# Learning from Substitutions: A Nanobody against DhaK

The target is the dihydroxyacetone kinase subunit DhaK from Riemerella anatipestifer.

Target sequence: MKKIINTPESFVVEMCQGMAKAHPELEFVEKYKIIKKKEINQEKVTLISGGGSGHEPAHAGFVGNGMLDAAVCGDIFASPSQIQVFNALKLTQSKKGTLMIVKNYSGDLMNFNDAASLAKDEGIQSRGRLCS

Starting nanobody, numbered sequentially along the chain: QVKLQQSGGGLVQPGGSLRLSCAASESLSSFYIMGWYRQAPGNQRELVATIFSDGGLLYADSVKGRFTISRDNAKNTVYLQMNNLEPGDTAVYYCNLKERIGPGETASYWGQGTQVTVSS

Co-folded model of the target and the binder:
């Protein structure tokens, strides 16, 4: 019998669930596929990043003390959606704003910028920084 | 210069419906994000609904299932159909359209605002 749940979507979700179980200081927000620190320091610039799952370094593995505050997990070979990034910005909002670390791929740039524009109109501060 | 003209607000009883309109002075094909925000007194402005150019939809959790965003490209108009209105929906509603004007650059255009009051 073939497994029906062996889709790219269920793989990403199961991976993120496993990461959250292995790291009790983190939580997985399943609706938007976000791995984040349970405690967000309101007095610092928060850091977010994200990308497609499966062929990039797992951005979720860089969430923690002294690293990212959240990572947005895209589907296999797909950039995170504007909706996912927008919700990551809301969940990591702080008094000092949020820095988005964005890979220099056109799809990622567009989705992160679109999310930032929506978040700005709710008063959520952010800036983007390209990385290669 | 893009101009947005809003209409359709007003006073309504709880459970009622209103349809907001936002007519643009240019073709809607010029915009990659078309949406509605609202602001109640003493609150920050919040996103209500968005259409992305690829057809994707975003609704605030508080309005999902009650509000529907749509567009009519022939009339250059974006709509917000608001059903089953509640007193918590009382706010000034703003339409917002966004145009890409360069690499990483967005122009944002706002309507004048439309008061919606839900009162029993």
């Amino acid at each position: 019998m073939k497994k029906i749940i062996n889709t790219p979507e269920s793989f990403v979700v199961e991976m993120c669930q496993g990461m959250a179980k292995a790291h009790p200081e983190l939580e997985f927000v399943e609706k938007y596929k976000i791995i984040k620190k349970k405690e967000i320091n309101q007095e610092k610039v928060t850091l977010i990043s994200g990308g497609g799952s499966g062929h990039e370094p797992a951005h979720a593995g860089f969430v923690g003390n002294g690293m990212l505050d959240a990572a947005v997990c895209g589907d296999i070979f797909a950039s995170p959606s504007q909706i996912q990034v927008f919700n990551a910005l809301k969940l990591t909002q702080s008094k000092k704003g949020t820095l988005m670390i964005v890979k220099n791929y056109s799809g990622d740039l567009m989705n992160f910028n679109d999310a930032a524009s929506l978040a700005k109109d709710e008063g959520i501060q952010s800036r983007g920084r390209l990385c290669s | 210069q893009v101009k947005l003209q809003q209409s359709g607000g007003g006073l309504v009883q709880p459970g009622g419906s209103l349809r907001l309109s936002c007519a643009a002075s240019e073709s809607l094909s010029s915009f990659y994000i078309m949406g509605w925000y609202r602001q109640a007194p003493g609150n920050q402005r919040e996103l209500v609904a968005t259409i992305f150019s690829d057809g994707g939809l975003l609704y605030a959790d508080s309005v999902k299932g009650r509000f529907t965003i749509s567009r009519d490209n022939a009339k250059n108009t974006v709509y917000l159909q608001m059903n089953n209105l509640e007193p918590g929906d009382t706010a000034v509603y703003y339409c917002n359209l966004k145009e890409r004007i360069g690499p990483g650059e967005t122009a944002s255009y706002w309507g004048q605002g439309t008061q919606v009051t839900v009162s029993s």

Every structure and every verdict on binding below is computed; none is measured.

## Round 1: K98A, R100Q and G104S

This round makes the substitutions K98A, R100Q and G104S together in CDR3 of the starting design. The binder bearing them is predicted to engage the target far less tightly than the running best does, so the starting design stays in place. There, the binder's Lys98 packs against the target's Ser117 and forms a salt bridge with Asp121, while Arg100 pairs with Asp114. Gly104 has no lasting contact. Alanine and glutamine are uncharged, so losing both charge pairings probably hurts, although the model settles on no reliable placement for the variant.

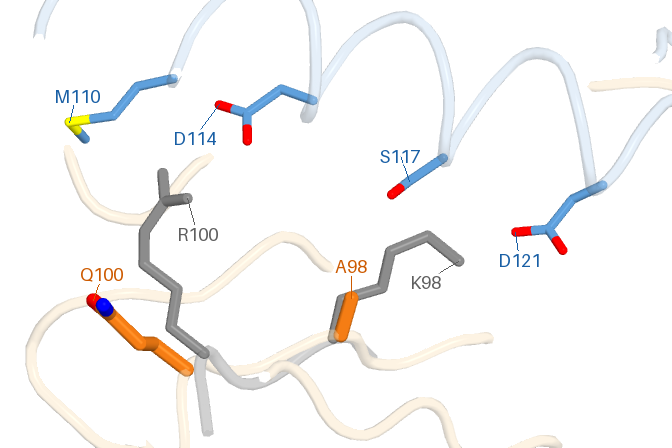
K98A and R100Q near the target's Met110, Asp114, Ser117 and Asp121, laid onto the earlier design's pose, with old side chains gray, new ones orange and target residues blue. Here and below, any dashes link polar atoms that lie close in one sampled model; the description keeps to bonds found in a majority of the models.

## Round 2: R100M

Here R100M is the only substitution. Once it is considered, binding of the binder to the target is expected to decrease relative to the running best, which remains unchanged. The binder's Arg100, in CDR3, holds a salt bridge with the target's Asp114. Methionine has length but no charge, so the lost ionic pairing is a likely contributor. What Met100 touches instead is uncertain, because its modelled position is not dependable.

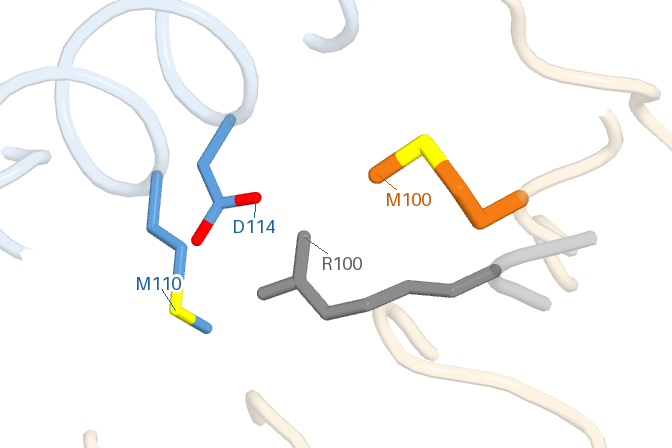
R100M beside the target's Met110 and Asp114.

## Round 3: Y32H and K98N

This round pairs Y32H in CDR1 with K98N in CDR3. Here's the takeaway for Y32H and K98N: binding is predicted to deteriorate badly, and neither substitution is kept. In the running best, the binder's Tyr32 packs against the target's Asp114, and Lys98 combines packing on Ser117 with a salt bridge to Asp121. Asparagine is polar but neutral, so it cannot replace that charge pairing, a plausible part of the loss. The share due to His32 is unknown, and the variant's contacts cannot be read with confidence.

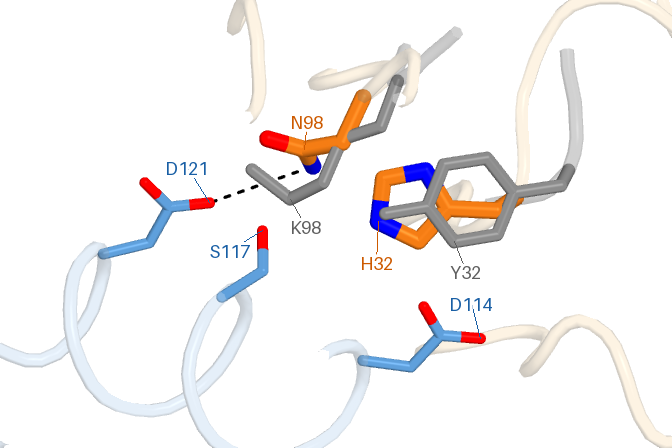
Y32H and K98N near the target's Asp114, Ser117 and Asp121.

## Round 4: F52Y

F52Y, in CDR2, is tested alone. The binder bearing F52Y is predicted to engage the target far less tightly than the running best does, so Phe52 stays. That phenylalanine packs against the target's Gln82 and Leu118. Tyrosine keeps the aromatic ring but adds a polar hydroxyl, which may be poorly tolerated in this largely nonpolar contact. The model gives no trustworthy arrangement for Tyr52 to confirm it.

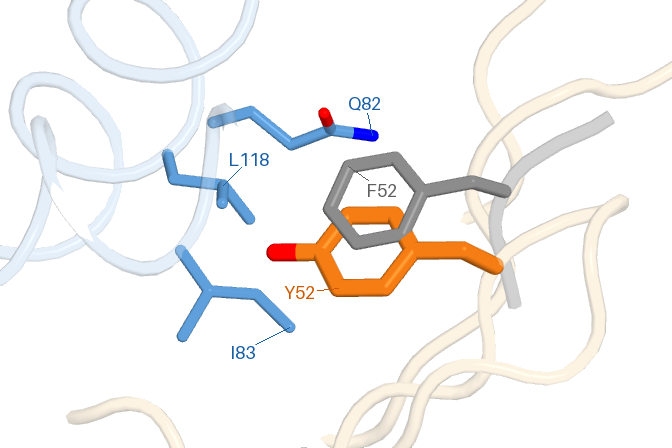
F52Y near the target's Gln82, Ile83 and Leu118.

## Round 5: S29F, G56S and A107P

The substitutions S29F, G56S and A107P are made together. Once they are considered, binding of the binder to the target is expected to stay about level with the running best, and they are not carried forward. Binder positions 29 and 107 have no lasting target contact before or after. Ser56 newly packs on the target's Ile83 and hydrogen-bonds to its backbone. Elsewhere, Tyr37 trades its contacts with Leu118 and Asp121 for a hydrogen bond to Glu122, and Ile33 leaves Asp114. These losses may offset the gains, which include Phe52 packing on Phe86 and a hydrogen bond from the backbone of Ser53 to Gln82.

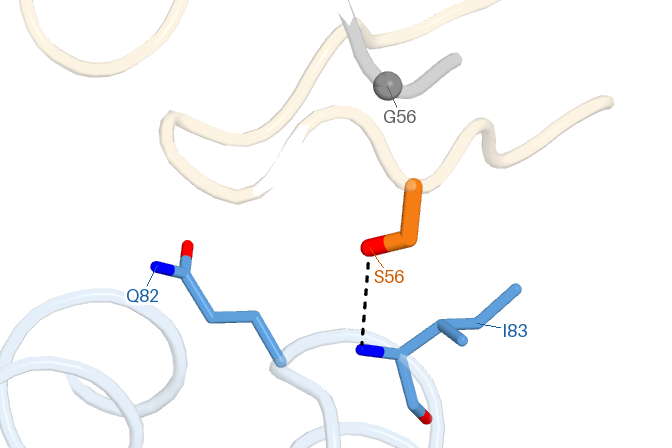
G56S beside the target's Gln82 and Ile83.

## Round 6: M34V and S108L

This round combines M34V in CDR1 with S108L in CDR3. Here's the takeaway for M34V and S108L: binding is predicted to improve, and both substitutions enter the running best. The contacts do not explain why. Binder position 34 has no lasting target contact either way, and position 108 only grazes the target's Asp121 before and after. Phe52 gains packing on Phe86, the backbone of Ser53 gains a hydrogen bond to Gln82, and Tyr37 turns to Glu122, but all of this also appears in the previous round without a predicted gain. Arg45 loses its hydrogen bond to the backbone of Asp121.

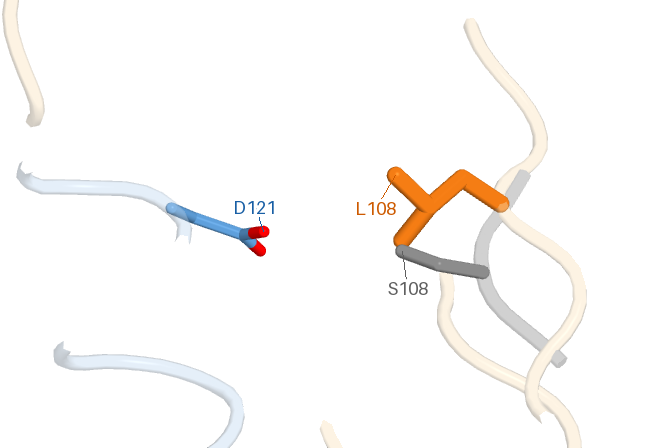
S108L beside the target's Asp121.

## Round 7: I33A, R100N and L108K

I33A, R100N and L108K are now added to the improved binder. The binder bearing them is predicted to engage the target less tightly than the running best does, so all three are dropped. Lys108 gains a salt bridge with the target's Asp121, but Ala33 loses the packing that Ile33 has on Asp114. Asn100 replaces Arg100's salt bridge to Asp114 with a hydrogen bond, probably a weaker attraction without the positive charge. Contacts from Tyr32 to Ser117, Thr50 to Leu118 and Ser53 to Asp114 also disappear. One new charge pair evidently does not compensate in the prediction.

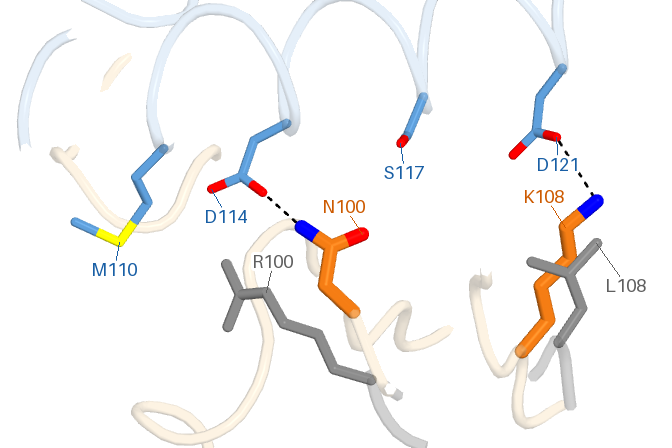
R100N and L108K near the target's Met110, Asp114, Ser117 and Asp121.

## Round 8: I33T, L58I and N96L

This round applies I33T, L58I and N96L together. Once they are considered, binding of the binder to the target is expected to decrease sharply relative to the running best, which is retained. Before the change, the binder's Ile33 packs on the target's Asp114, Leu58 packs on Phe86, and Asn96 only skims Asp121. No reliable new contacts emerge from the model, so the contacts cannot show which substitution does the damage.

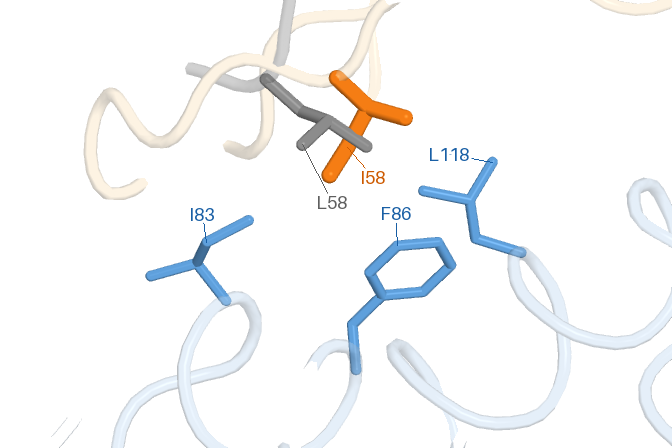
L58I near the target's Ile83, Phe86 and Leu118.

## Round 9: D54W and L57G

Two CDR2 substitutions, D54W and L57G, are tried together. Here's the takeaway for D54W and L57G: binding is predicted to deteriorate badly, and the running best is unchanged. The binder's Asp54 packs on the target's Gln82 and its side chain hydrogen-bonds to that residue's backbone; Leu57 lies only at the edge of Ile83. Tryptophan is much bulkier than aspartate, so crowding is possible, but the variant's placement is too uncertain to show it, and Gly57 may contribute.

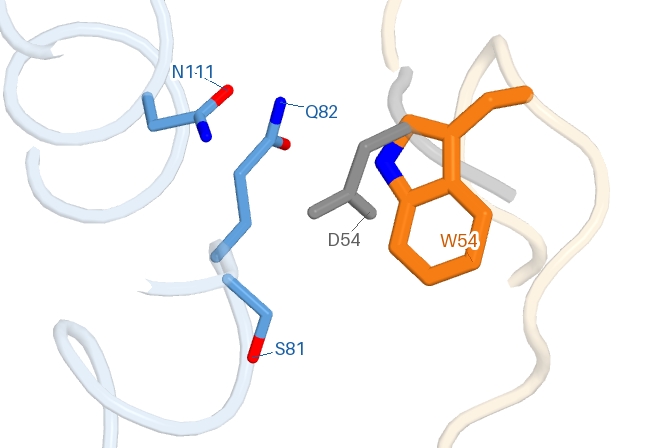
D54W near the target's Ser81, Gln82 and Asn111, laid onto the earlier design's pose.

## Round 10: L58I

L58I is now tested by itself. The binder bearing L58I is predicted to engage the target less tightly than the running best does, so Leu58 remains. Ile58 keeps the packing on the target's Phe86 and adds Ile83, yet the prediction worsens. Meanwhile, the binder's Lys98 loses its hydrogen bond and packing to Ser117, and Tyr37 switches its hydrogen bond from Glu122 to Asp121. Leucine and isoleucine are equally nonpolar in character and equal in size, so the local contacts alone do not explain the result.

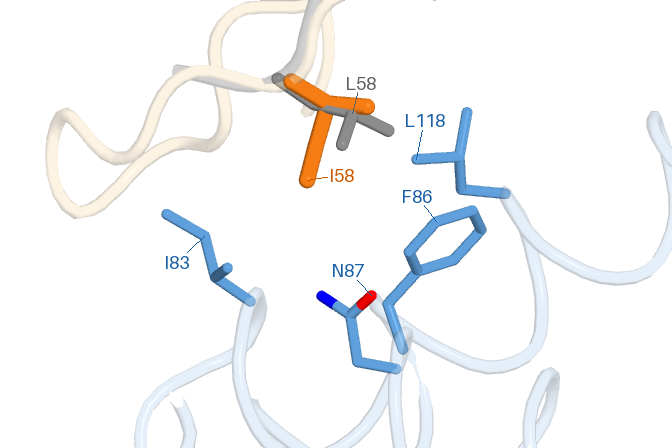
L58I near the target's Ile83, Phe86, Asn87 and Leu118.

## Round 11: D54G and L58I

This round joins D54G to L58I. Once they are considered, binding of the binder to the target is expected to decrease relative to the running best, and neither is adopted. Ile58 now packs on the target's Ile83, Phe86 and Leu118, but Gly54 merely brushes Gln82. Glycine has no side chain to replace Asp54's hydrogen bond to the Gln82 backbone, a possible cost. Since L58I alone is already predicted to be worse, any added harm from D54G is unclear.

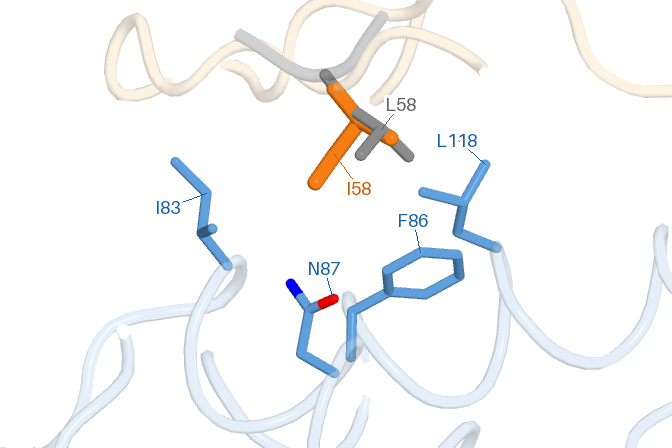
L58I near the target's Ile83, Phe86, Asn87 and Leu118 in the variant that also carries D54G.

## Round 12: L58V

The single substitution is L58V. Here's the takeaway for L58V: binding is predicted to improve, and Val58 joins the running best. It packs on the target's Phe86 and Leu118, where Leu58 packs on Phe86 alone. Valine is smaller than both leucine and isoleucine, so a slimmer nonpolar side chain may suit this spot. The binder's Tyr37 shifts from Glu122 to Asp121 and Phe52 reaches Ala115, while Ile33 loses Asp114 and the Ser53 backbone loses its hydrogen bond to Gln82.

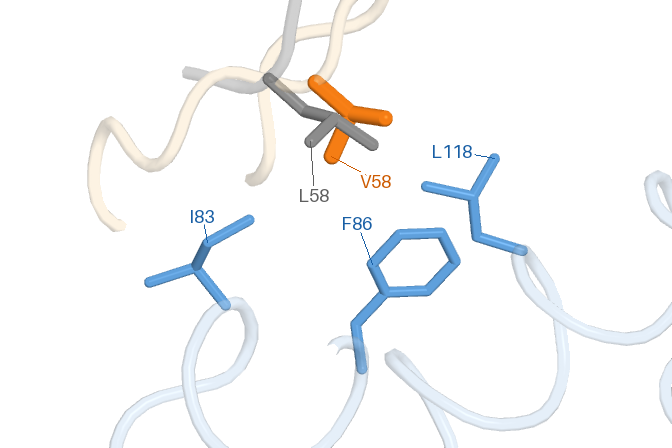
L58V near the target's Ile83, Phe86 and Leu118.

## Round 13: T50A, D54N and R100F

T50A, D54N and R100F are introduced together. The binder bearing them is predicted to engage the target more tightly than the running best does, and all three are carried forward. Phe100 gives up Arg100's salt bridge with the target's Asp114 but packs on Leu109, Met110 and Asn113; aromatic packing may compensate for the lost charge. Ala50 packs on Leu118, which Thr50 only grazes, whereas Asn54 loses Asp54's hydrogen bonds to Gln82. The binder's Phe31 also gains Met110, as Tyr32 leaves Asp114 and Ser117. The credit cannot be divided among the substitutions.

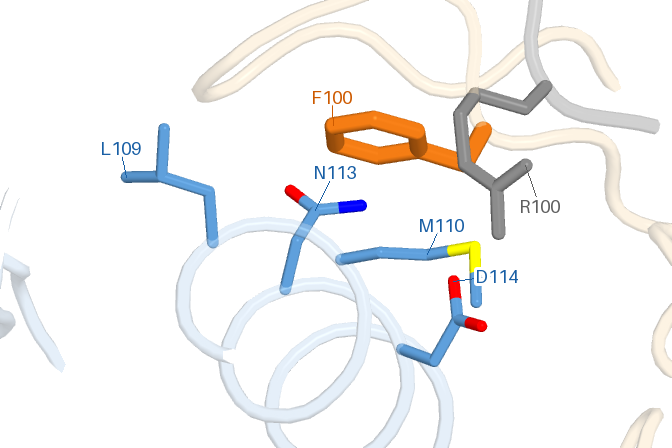
R100F near the target's Leu109, Met110, Asn113 and Asp114.

## Round 14: G56I and G104L

This round replaces two glycines, through G56I and G104L. Once they are considered, binding of the binder to the target is expected to decrease sharply relative to the running best, so both glycines stay. The binder's Gly56 lightly touches the target's Ile83, and the backbone of Gly104 hydrogen-bonds to Asn113. Bulky side chains may disturb these close approaches, but no dependable pose shows how, and the effects are not separated.

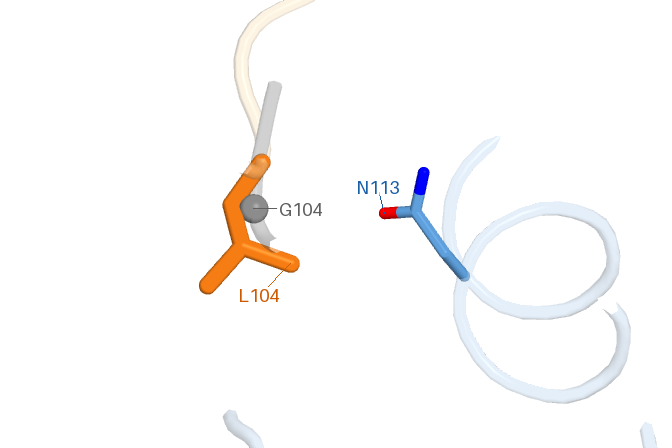
G104L beside the target's Asn113.

## Round 15: N54Y and L57R

N54Y and L57R are tested together in CDR2. Here's the takeaway for N54Y and L57R: binding is predicted to deteriorate badly, and the running best is kept. The binder's Asn54 makes light contact with the target's Ser81 and Gln82, and Leu57 with Ile83. Tyrosine is much larger than asparagine, and arginine brings charge to a nonpolar neighbor; either may be unfavorable. The model offers no clear replacement contacts to decide between them.

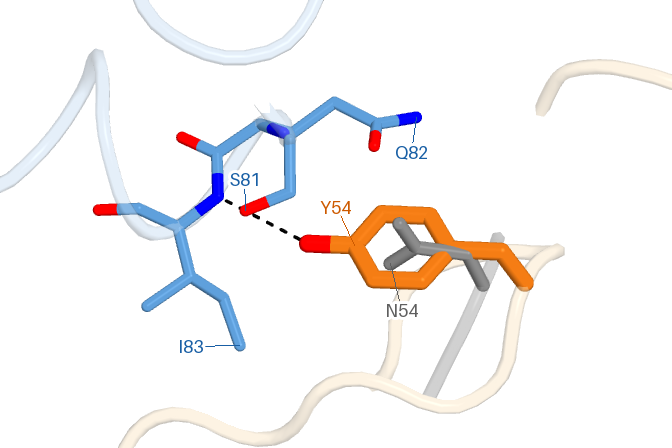
N54Y near the target's Ser81, Gln82 and Ile83.

## Round 16: K98W

K98W is tried alone. The binder bearing K98W is predicted to engage the target far less tightly than the running best does, so Lys98 is retained. It packs on the target's Ser117 and Leu118 and forms a salt bridge with Asp121. Tryptophan offers ample surface for packing but no positive charge, which suggests that bulk cannot stand in for the ionic pairing. Its own placement remains unresolved.

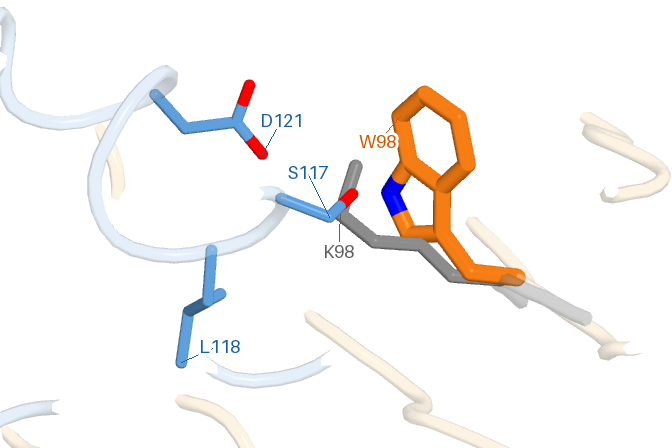
K98W near the target's Ser117, Leu118 and Asp121, laid onto the earlier design's pose.

## Round 17: G102L

The substitution is G102L, by itself. Once it is considered, binding of the binder to the target is expected to decrease sharply relative to the running best, and Gly102 stays. This glycine only skims the target's Asn113, and Leu102 finds no lasting contact. Around it, the binder's Phe31 loses Met110, Lys98 loses Ser117 and Phe100 loses Leu109. Tyr32 recovers Asp114 and Ser117, and Ile33 reaches Leu118, without rescuing the prediction. A bulky side chain may disturb how CDR3 settles.

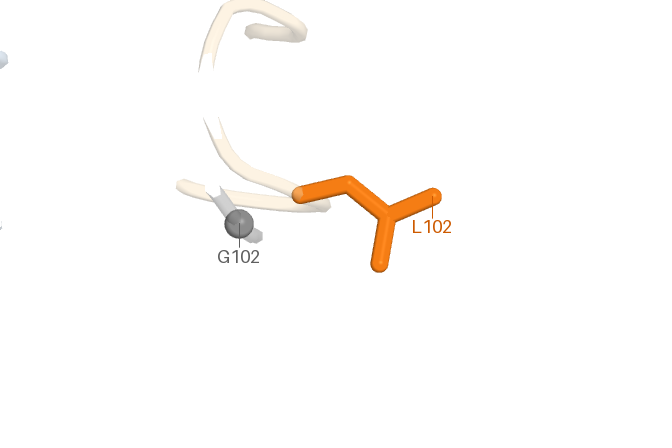
G102L in close-up, with no target residue near enough to be drawn.

## The final design

The overall best is the binder from round 13, carrying M34V, T50A, D54N, L58V, R100F and S108L. It is predicted to bind far better than the starting design, with moderate confidence in its modelled interface.

Final sequence: QVKLQQSGGGLVQPGGSLRLSCAASESLSSFYIVGWYRQAPGNQRELVAAIFSNGGLVYADSVKGRFTISRDNAKNTVYLQMNNLEPGDTAVYYCNLKEFIGPGETALYWGQGTQVTVSS

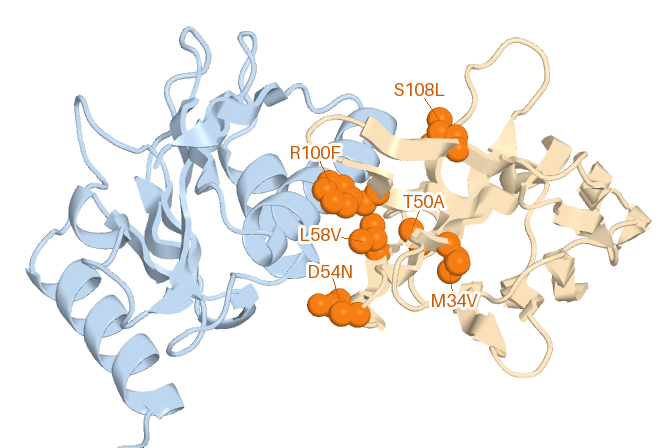
The whole final complex, with the target pale blue, the binder pale orange and the side chains that differ from the start shown as orange spheres.

## What this target wants from a binder

The predictions favor a nonpolar center flanked by well-placed polar and charged contacts. At binder position 52, they favor phenylalanine, which packs among the target's Gln82, Ile83, Phe86, Asp114, Ala115 and Leu118; tyrosine alone is predicted to be far worse. Position 58 favors compact valine over leucine, and isoleucine is no improvement on leucine. Small Ala50 sits well against Leu118, though its benefit is not isolated.

Position 98 calls for lysine, with packing on Ser117 and Leu118 and a positive charge facing Asp121. Tryptophan fails there alone in the predictions, and alanine and asparagine fail in combinations. Position 100 accepts arginine facing Asp114 or, alongside Ala50 and Asn54, phenylalanine packing on Leu109, Met110 and Asn113. Methionine alone is predicted to be worse than arginine.

The predictions also favor glycine at 102, and probably at 104, whose backbone hydrogen-bonds to Asn113. At 54, small, polar asparagine is compatible with the best design, while tryptophan and tyrosine appear only in sharply weaker combinations. Ile33 is worth keeping, though its replacements were never tested alone. Above all, the predictions advise against sacrificing Lys98's charge, adding bulk at Gly102, or assuming that an extra contact means tighter binding.